# A minibinder against 7,8-dihydroneopterin aldolase

The target was 7,8-dihydroneopterin aldolase from *Marinomonas*, an enzyme of folate biosynthesis. The modelled site comprised a short helix, nearby loops and parts of the adjoining strands.

Target sequence: MKDIVFIEELKVLAVIGVYEWEKSIQQELLLDLEMEHDNRVPAQTDDLSKTLDYEAISNFITTFCTERQFELIETLAERLSEEVIQIFSVSALTLTVRKPGAVSAARSVGVKLYRTA

Starting binder, 65 residues: SAREERLRQQSTRVLNLAHETARKHPEDPEIEKAVIDAVVLAEANRTEAHFAEAERILRELLARQ

Structure prediction before any mutation:
């Protein structure tokens, strides 16, 4: 089963980076999530309790990022993917985290990972 | 909103300048403190004027030998 629930370009604030000046500010990150889920069960019954709640997932992600501090975006991505999979019972997740502003010649830099339950 | 997008763009330019300044003046504690002070003030207030001032300061730091 490979139906996807997705969240595209979720803007979150996080303390992120290795420089001392980065540790005193929040920076905007752009997140994309693609989550595997069997949409046929909730579609068949029109039952919200059987689907991935992308609003709840988005709120969790926003809180996760604002309440924690990381040096590497890889660490943020790893820890966030673990929590989303566990808390929301996601079977497979592709997470992209982009950090605009870090490299002036690039629109953004980032990481993309795939994890399964 | 258009205002939020302008502020995001200003913030990105400030962050670009901060990275460039830190890269040009590695392990310089005086420059590092100046970068921290400029960026923290701008991000704490998030107004066009505060970002413009941070840009001015950072460009001055970046121009140093």
């Amino acid at each position: 089963m490979k139906d996807i629930v997705f969240i595209e370009e979720l803007k979150v604030l996080a303390v992120i980076g290795v420089y001392e000046w980065e540790k005193s500010i929040q920076q905007e990150l752009l997140l994309d999530l693609e989550m595997e889920h069997d949409n046929r069960v909730p579609a068949q019954t029109d039952d919200l309790s059987k689907t991935l709640d992308y609003e709840a997932i988005s709120n969790f992600i926003t809180t996760f990022c604002t309440e924690r501090q990381f040096e590497l975006i890889e660490t943020l991505a790893e820890r966030l993917s673990e929590e989303v999979i566990q808390i929301f019972s996601v079977s497979a997740l592709t997470l992209t985290v982009r950090k605009p502003g870090a490299v002036s010649a690039a629109r953004s830099v980032g990481v993309k990972l795939y994890r399964t339950a | 909103s258009a205002r939020e997008e302008r502020l995001r763009q200003q913030s990105t330019r400030v962050l670009n300048l901060a990275h460039e300044t830190a890269r040009k003046h590695p392990e310089d504690p005086e420059i590092e403190k100046a970068v921290i002070d400029a960026v923290v003030l701008a991000e704490a207030n998030r107004t066009e004027a505060h970002f413009a001032e941070a840009e001015r300061i950072l460009r001055e730091l970046l121009a140093r030998q």

Every structure and every effect on binding described here was computed, and none was measured. Each variant was made from the best design up to that point, called the parent sequence, and was compared with it.

## Binder helices 1 and 2

The first variant combined N16→T in helix 1 with I36→V in helix 2, and predicted affinity stayed about level. Neither it nor the starting binder could be placed reliably on the target, so there were no contacts to compare. The starting binder remained the parent sequence.

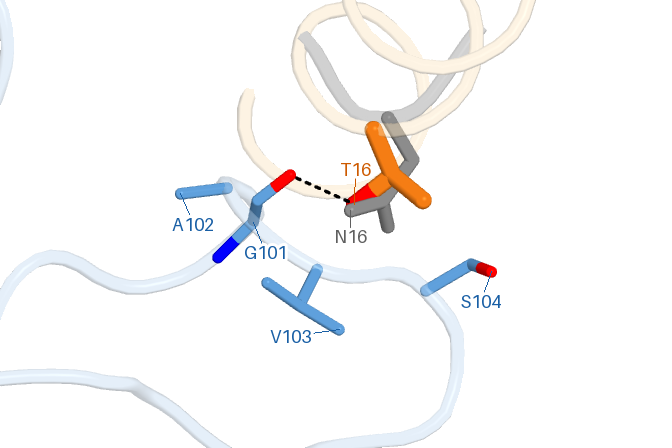
Binder mutation N16→T near target G101, A102, V103 and S104, with the old side chain in gray, the new one in orange and target residues in blue. Only one of the repeated predictions is pictured each time, with dashes for its possible hydrogen bonds; the text goes by what most predictions agree on, which may be fewer bonds.

A22→S, in helix 1, gave a large predicted gain and was carried forward. The binder now took up a defined position, with the serine lying against target Y19 and hydrogen bonding to target W21. Serine adds only a hydroxyl to alanine, so it probably supplied a polar partner for the tryptophan while taking up little extra room.

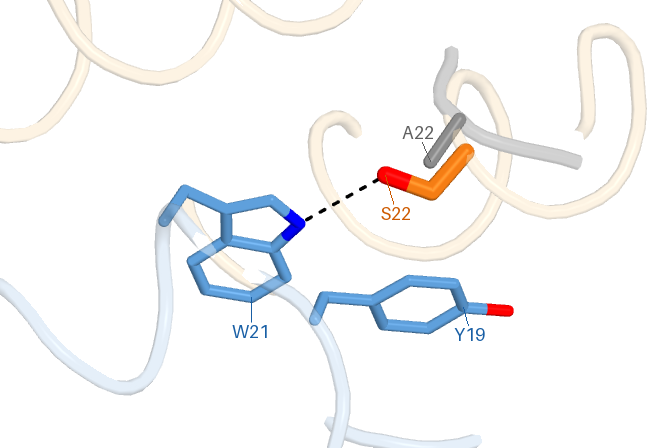
Binder mutation A22→S beside target Y19 and W21.

With A18→G, one turn earlier in the same helix, predicted affinity decreased sharply. The alanine methyl had rested on target W21, which glycine hardly reached, and binder R23 lost its hydrogen bond to the backbone of target A102. Glycine may have both left a gap beside the ring and loosened the helix.

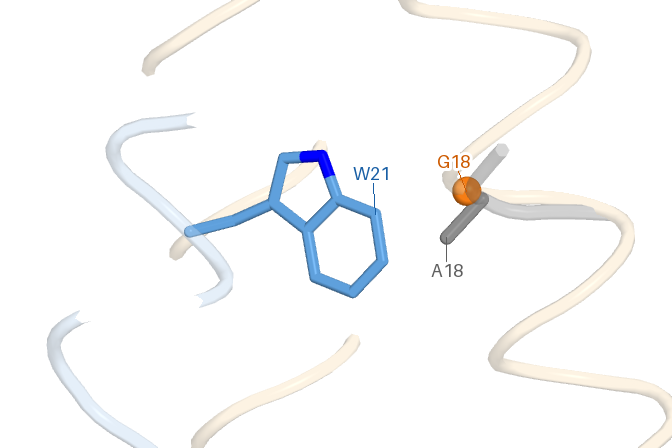
Binder mutation A18→G next to target W21.

R23→W made no appreciable difference to predicted binding and was not kept. The arginine's hydrogen bond to the backbone of target A102 gave way to a glancing contact with target Y19, while binder L15 picked up target Q27. Either that bond contributed little or the new contacts made up for it.

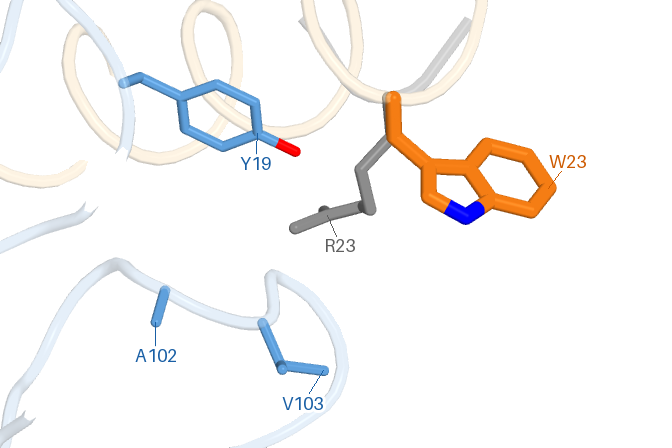
Binder mutation R23→W with target Y19, A102 and V103.

Pairing N16→H with I36→Y left predicted affinity much as it was. Asparagine had touched target G101 and S104, and histidine kept only S104. Tyrosine preserved the isoleucine's packing on target E20 and W21 and added a hydrogen bond to target S24, but binder E32 lost contact with target E20. These changes may have offset one another, and neither mutation was retained.

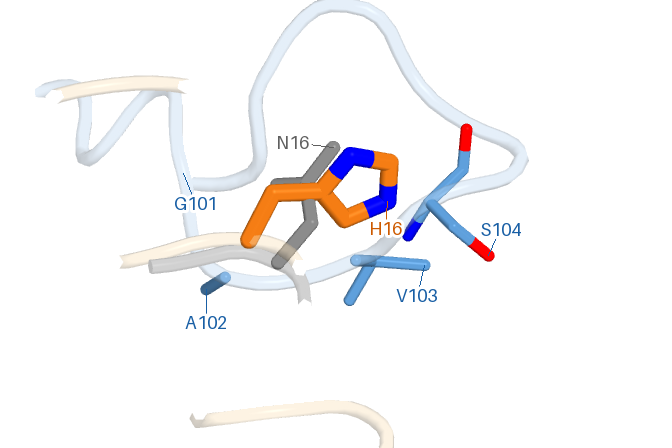
Binder mutation N16→H along the target loop from G101 to S104.

I36→L was also neutral for predicted binding and was set aside. Leucine stayed on target W21 but gave up the isoleucine's contact with target E20, which suggested that this position did not need to touch both.

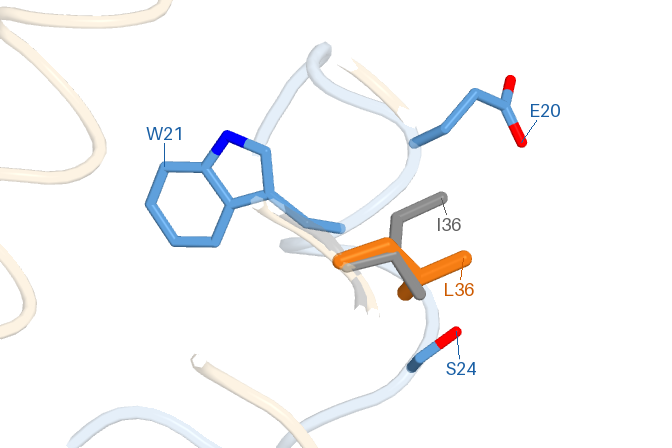
Binder mutation I36→L near target E20, W21 and S24.

## Around target I25 and P100

A variant carrying A18→L and V39→K showed a large predicted loss. In the parent sequence, binder A18 lay on target W21, and binder V39 spanned target W21 and I25. With both replaced, no dependable binding position remained. Crowding by leucine or a lysine charge on a nonpolar patch could have been responsible, but this variant could not separate them.

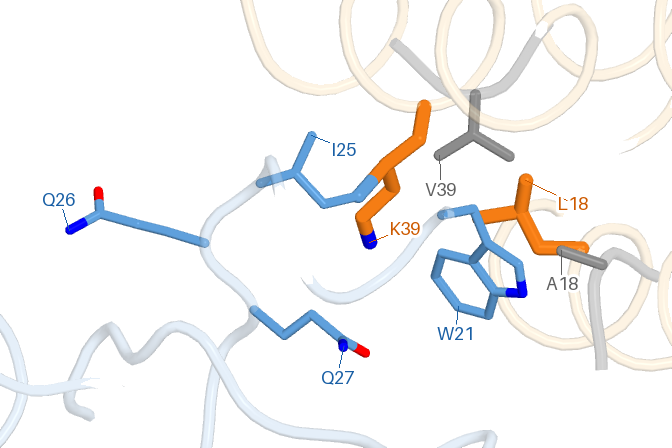
Binder mutations V39→K and A18→L with target W21, I25, Q26 and Q27.

T12→L and E43→V together increased predicted affinity, and both joined S22 in the parent sequence. In helix 1, threonine had only grazed target G101, whereas leucine packed against target P100. In helix 2, valine took over the glutamate's contact with target I25. Each mutation put a nonpolar side chain against a nonpolar target residue, a plausible benefit, although neither was tested alone.

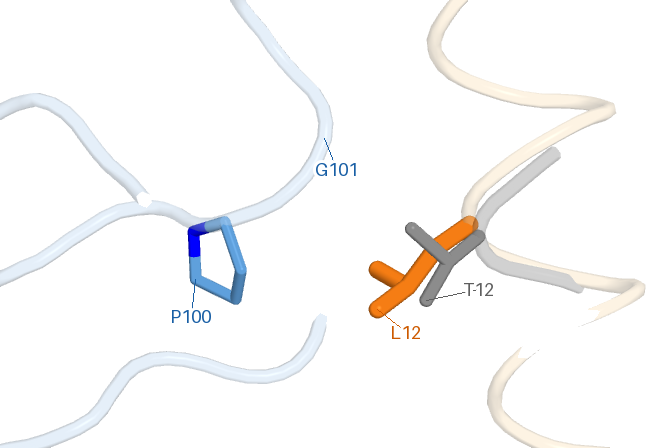
Binder mutation T12→L beside target P100 and G101.

## The target helix and the G101 loop

E32→H, in helix 2, brought a predicted loss. Glutamate had lain against target E20, but histidine found no lasting partner, and a new contact between binder L15 and target Q27 did not compensate. Two glutamates would ordinarily repel, so any benefit of the original pair probably came from side-chain packing.

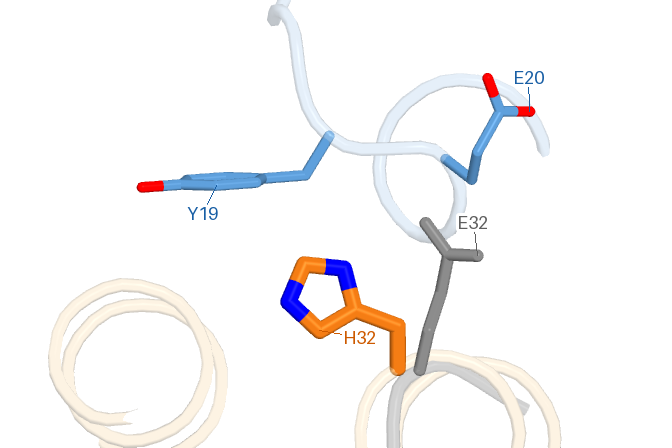
Binder mutation E32→H near target Y19 and E20.

On its own, I36→Y produced essentially no change in predicted affinity. Tyrosine again covered target E20 and W21 and reached target S24 with a hydrogen bond, and binder H19 gained one to the backbone of target G101. As before, binder E32 lost its contact with target E20, which may have cancelled the additions. Isoleucine was retained.

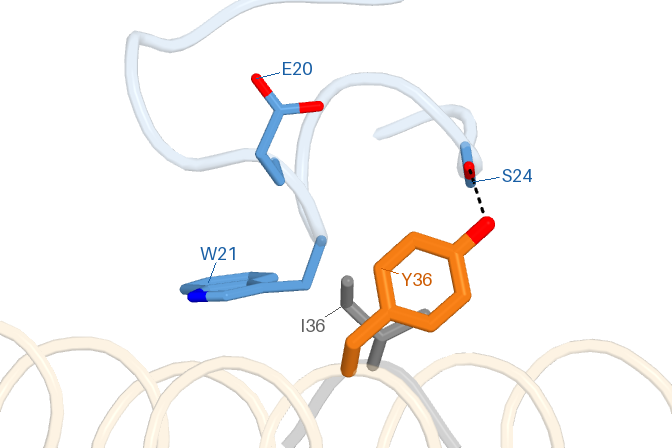
Binder mutation I36→Y with target E20, W21 and S24.

Predicted affinity held steady when N16→T was tried alone. In this parent sequence, asparagine touched target G101 and S104 and hydrogen bonded to the G101 backbone through both its side chain and its main chain. Threonine kept all of this except the main-chain bond, apparently enough to make it an equivalent residue. It was not carried forward.

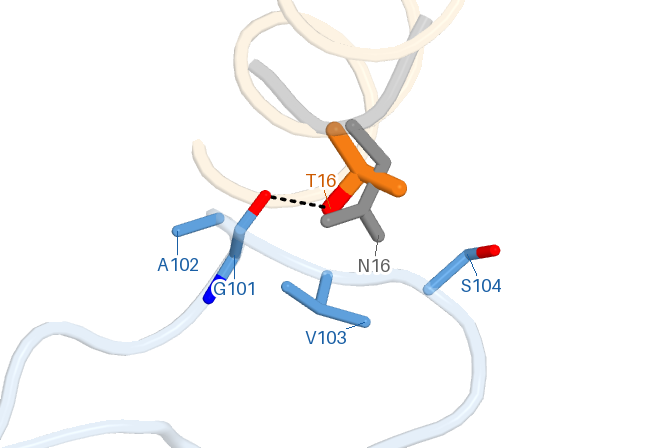
Binder mutation N16→T along target G101, A102, V103 and S104.

## The surface around target W21

V39→F caused a steep decrease in predicted affinity. Valine had fitted against target W21 and I25, whereas the phenylalanine variant had no reliable placement. The aromatic ring was probably too large for the space.

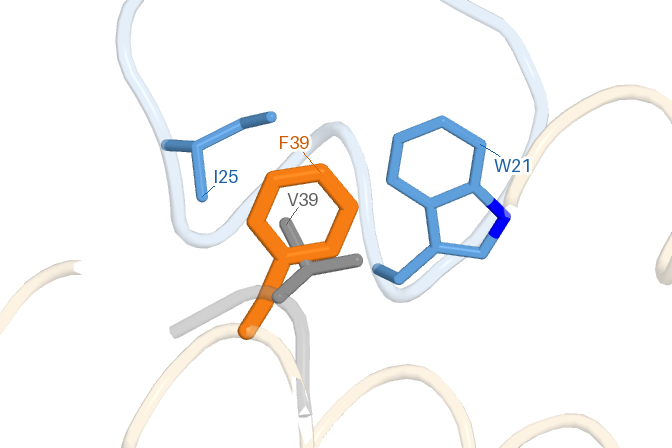
Binder mutation V39→F beside target W21 and I25.

V39→L likewise gave a large predicted loss. Leucine still touched target W21 but no longer met target I25. New contacts elsewhere, binder R8 against target E28 and a hydrogen bond from binder E32 to the backbone of target E20, did not offset this. Since leucine is also nonpolar, the position seemed to depend on valine's compact, branched shape.

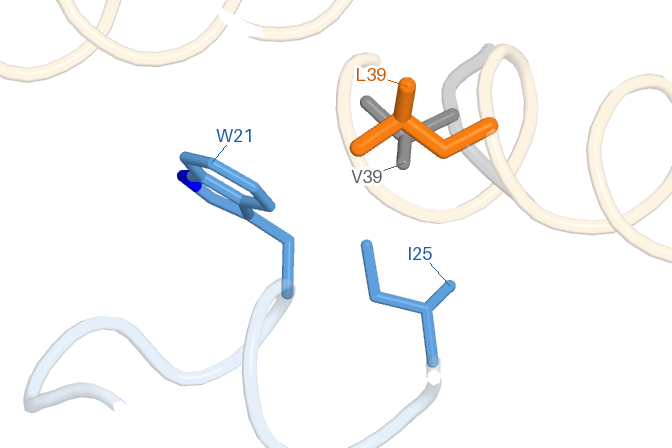
Binder mutation V39→L beside target W21 and I25.

The combination of S22→A and V35→A decreased predicted affinity greatly, and the binder lost its defined position. Serine had packed on target Y19 and hydrogen bonded to target W21, while valine had lain against the same tryptophan. The result agreed with the earlier effect of serine at binder position 22, but the share due to V35→A remained unknown.

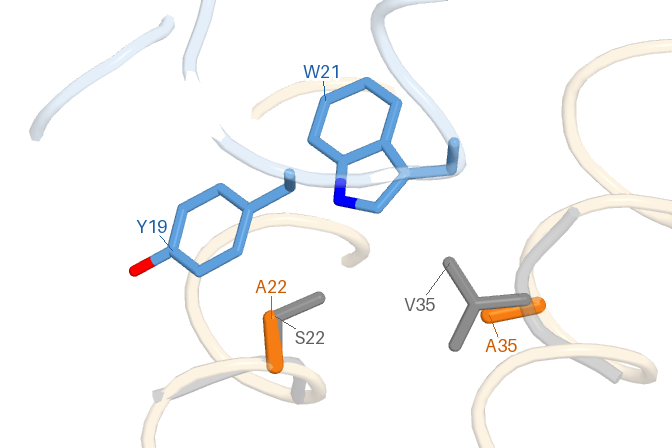
Binder mutations S22→A and V35→A with target Y19 and W21.

As a single mutation, A18→L led to a large predicted loss. Leucine kept contact with target W21, and binder L15 gained one with target G101, but binder V39 came away from target I25. The extra bulk may have shifted the helices on the target. With glycine also far behind, alanine appeared to match the available space.

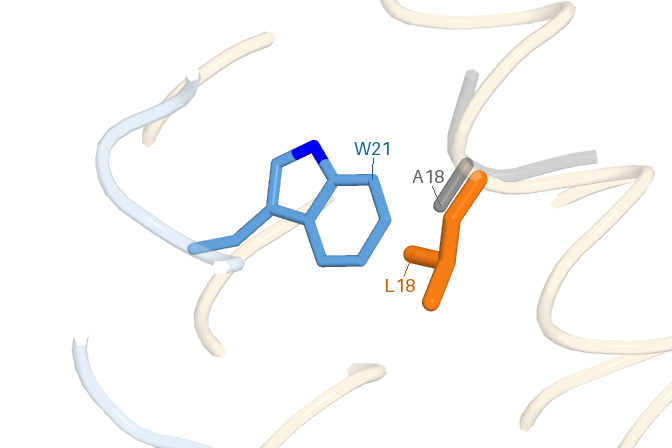
Binder mutation A18→L next to target W21.

## Helix 1 along target S104 and Y19

N16→S yielded a predicted gain and entered the parent sequence. Serine kept the main-chain hydrogen bond with target G101 and the contact with target S104. It gave up the asparagine's packing and side-chain bond at G101 and bonded to the backbone of S104 instead. A short, unbranched hydroxyl side chain may have suited this loop, since threonine had not formed that bond.

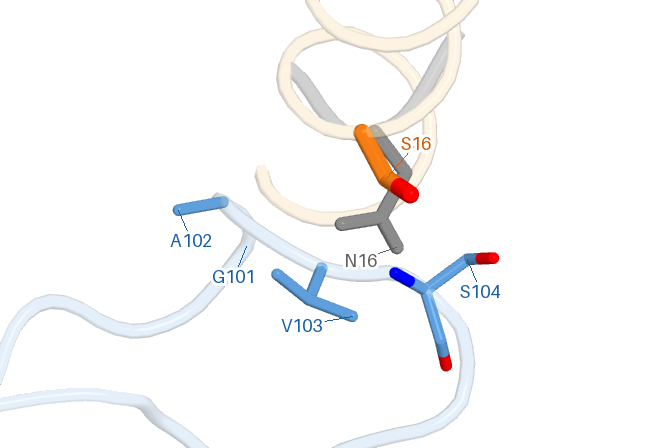
Binder mutation N16→S along the target loop from G101 to S104.

With S22→Y, predicted affinity decreased sharply, and serine was retained. Serine had sat against target Y19 and hydrogen bonded to target W21, but the tyrosine variant could not be positioned with confidence. Tyrosine carries its hydroxyl at the far end of a ring, which probably could not fit beside the two target aromatics.

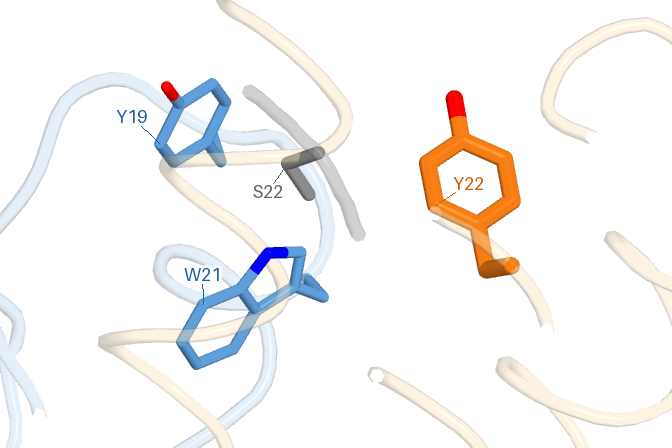
Binder mutation S22→Y, laid onto the pose of the parent sequence, near target Y19 and W21.

## The whole interface

The best design carried T12→L, N16→S, A22→S and E43→V. It showed a large predicted gain over the starting binder, and its interface was modelled with confidence.

Final sequence: SAREERLRQQSLRVLSLAHETSRKHPEDPEIEKAVIDAVVLAVANRTEAHFAEAERILRELLARQ

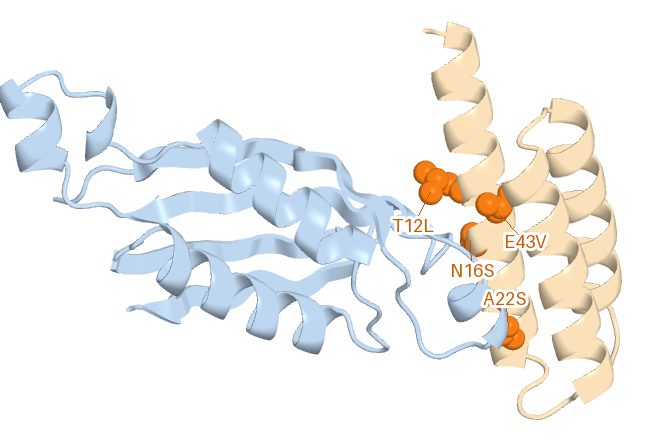
The final complex, with the target in pale blue, the binder in pale orange and side chains that differ from the start as orange spheres.

The predictions favored a close fit of small side chains around target W21. On the binder, this meant serine at 22 for a hydrogen bond, alanine at 18 against the ring, and valine at 39 reaching both W21 and target I25. Binder L15, H19, V35 and I36 completed the packing around the tryptophan.

Beyond that core, the predictions favored the nonpolar binder pair L12 and V43 against target P100 and I25, serine at binder position 16 for the backbone of the target loop, and glutamate over histidine at binder position 32. Other binder positions were more tolerant, with 36 accepting leucine or tyrosine and 23 accepting tryptophan.

The changes to avoid, by these predictions, were larger side chains at binder positions 18, 22 and 39, glycine at 18, and removal of the hydroxyl at 22. Extra contacts elsewhere did not make up for a poorer modelled fit around target W21 and I25.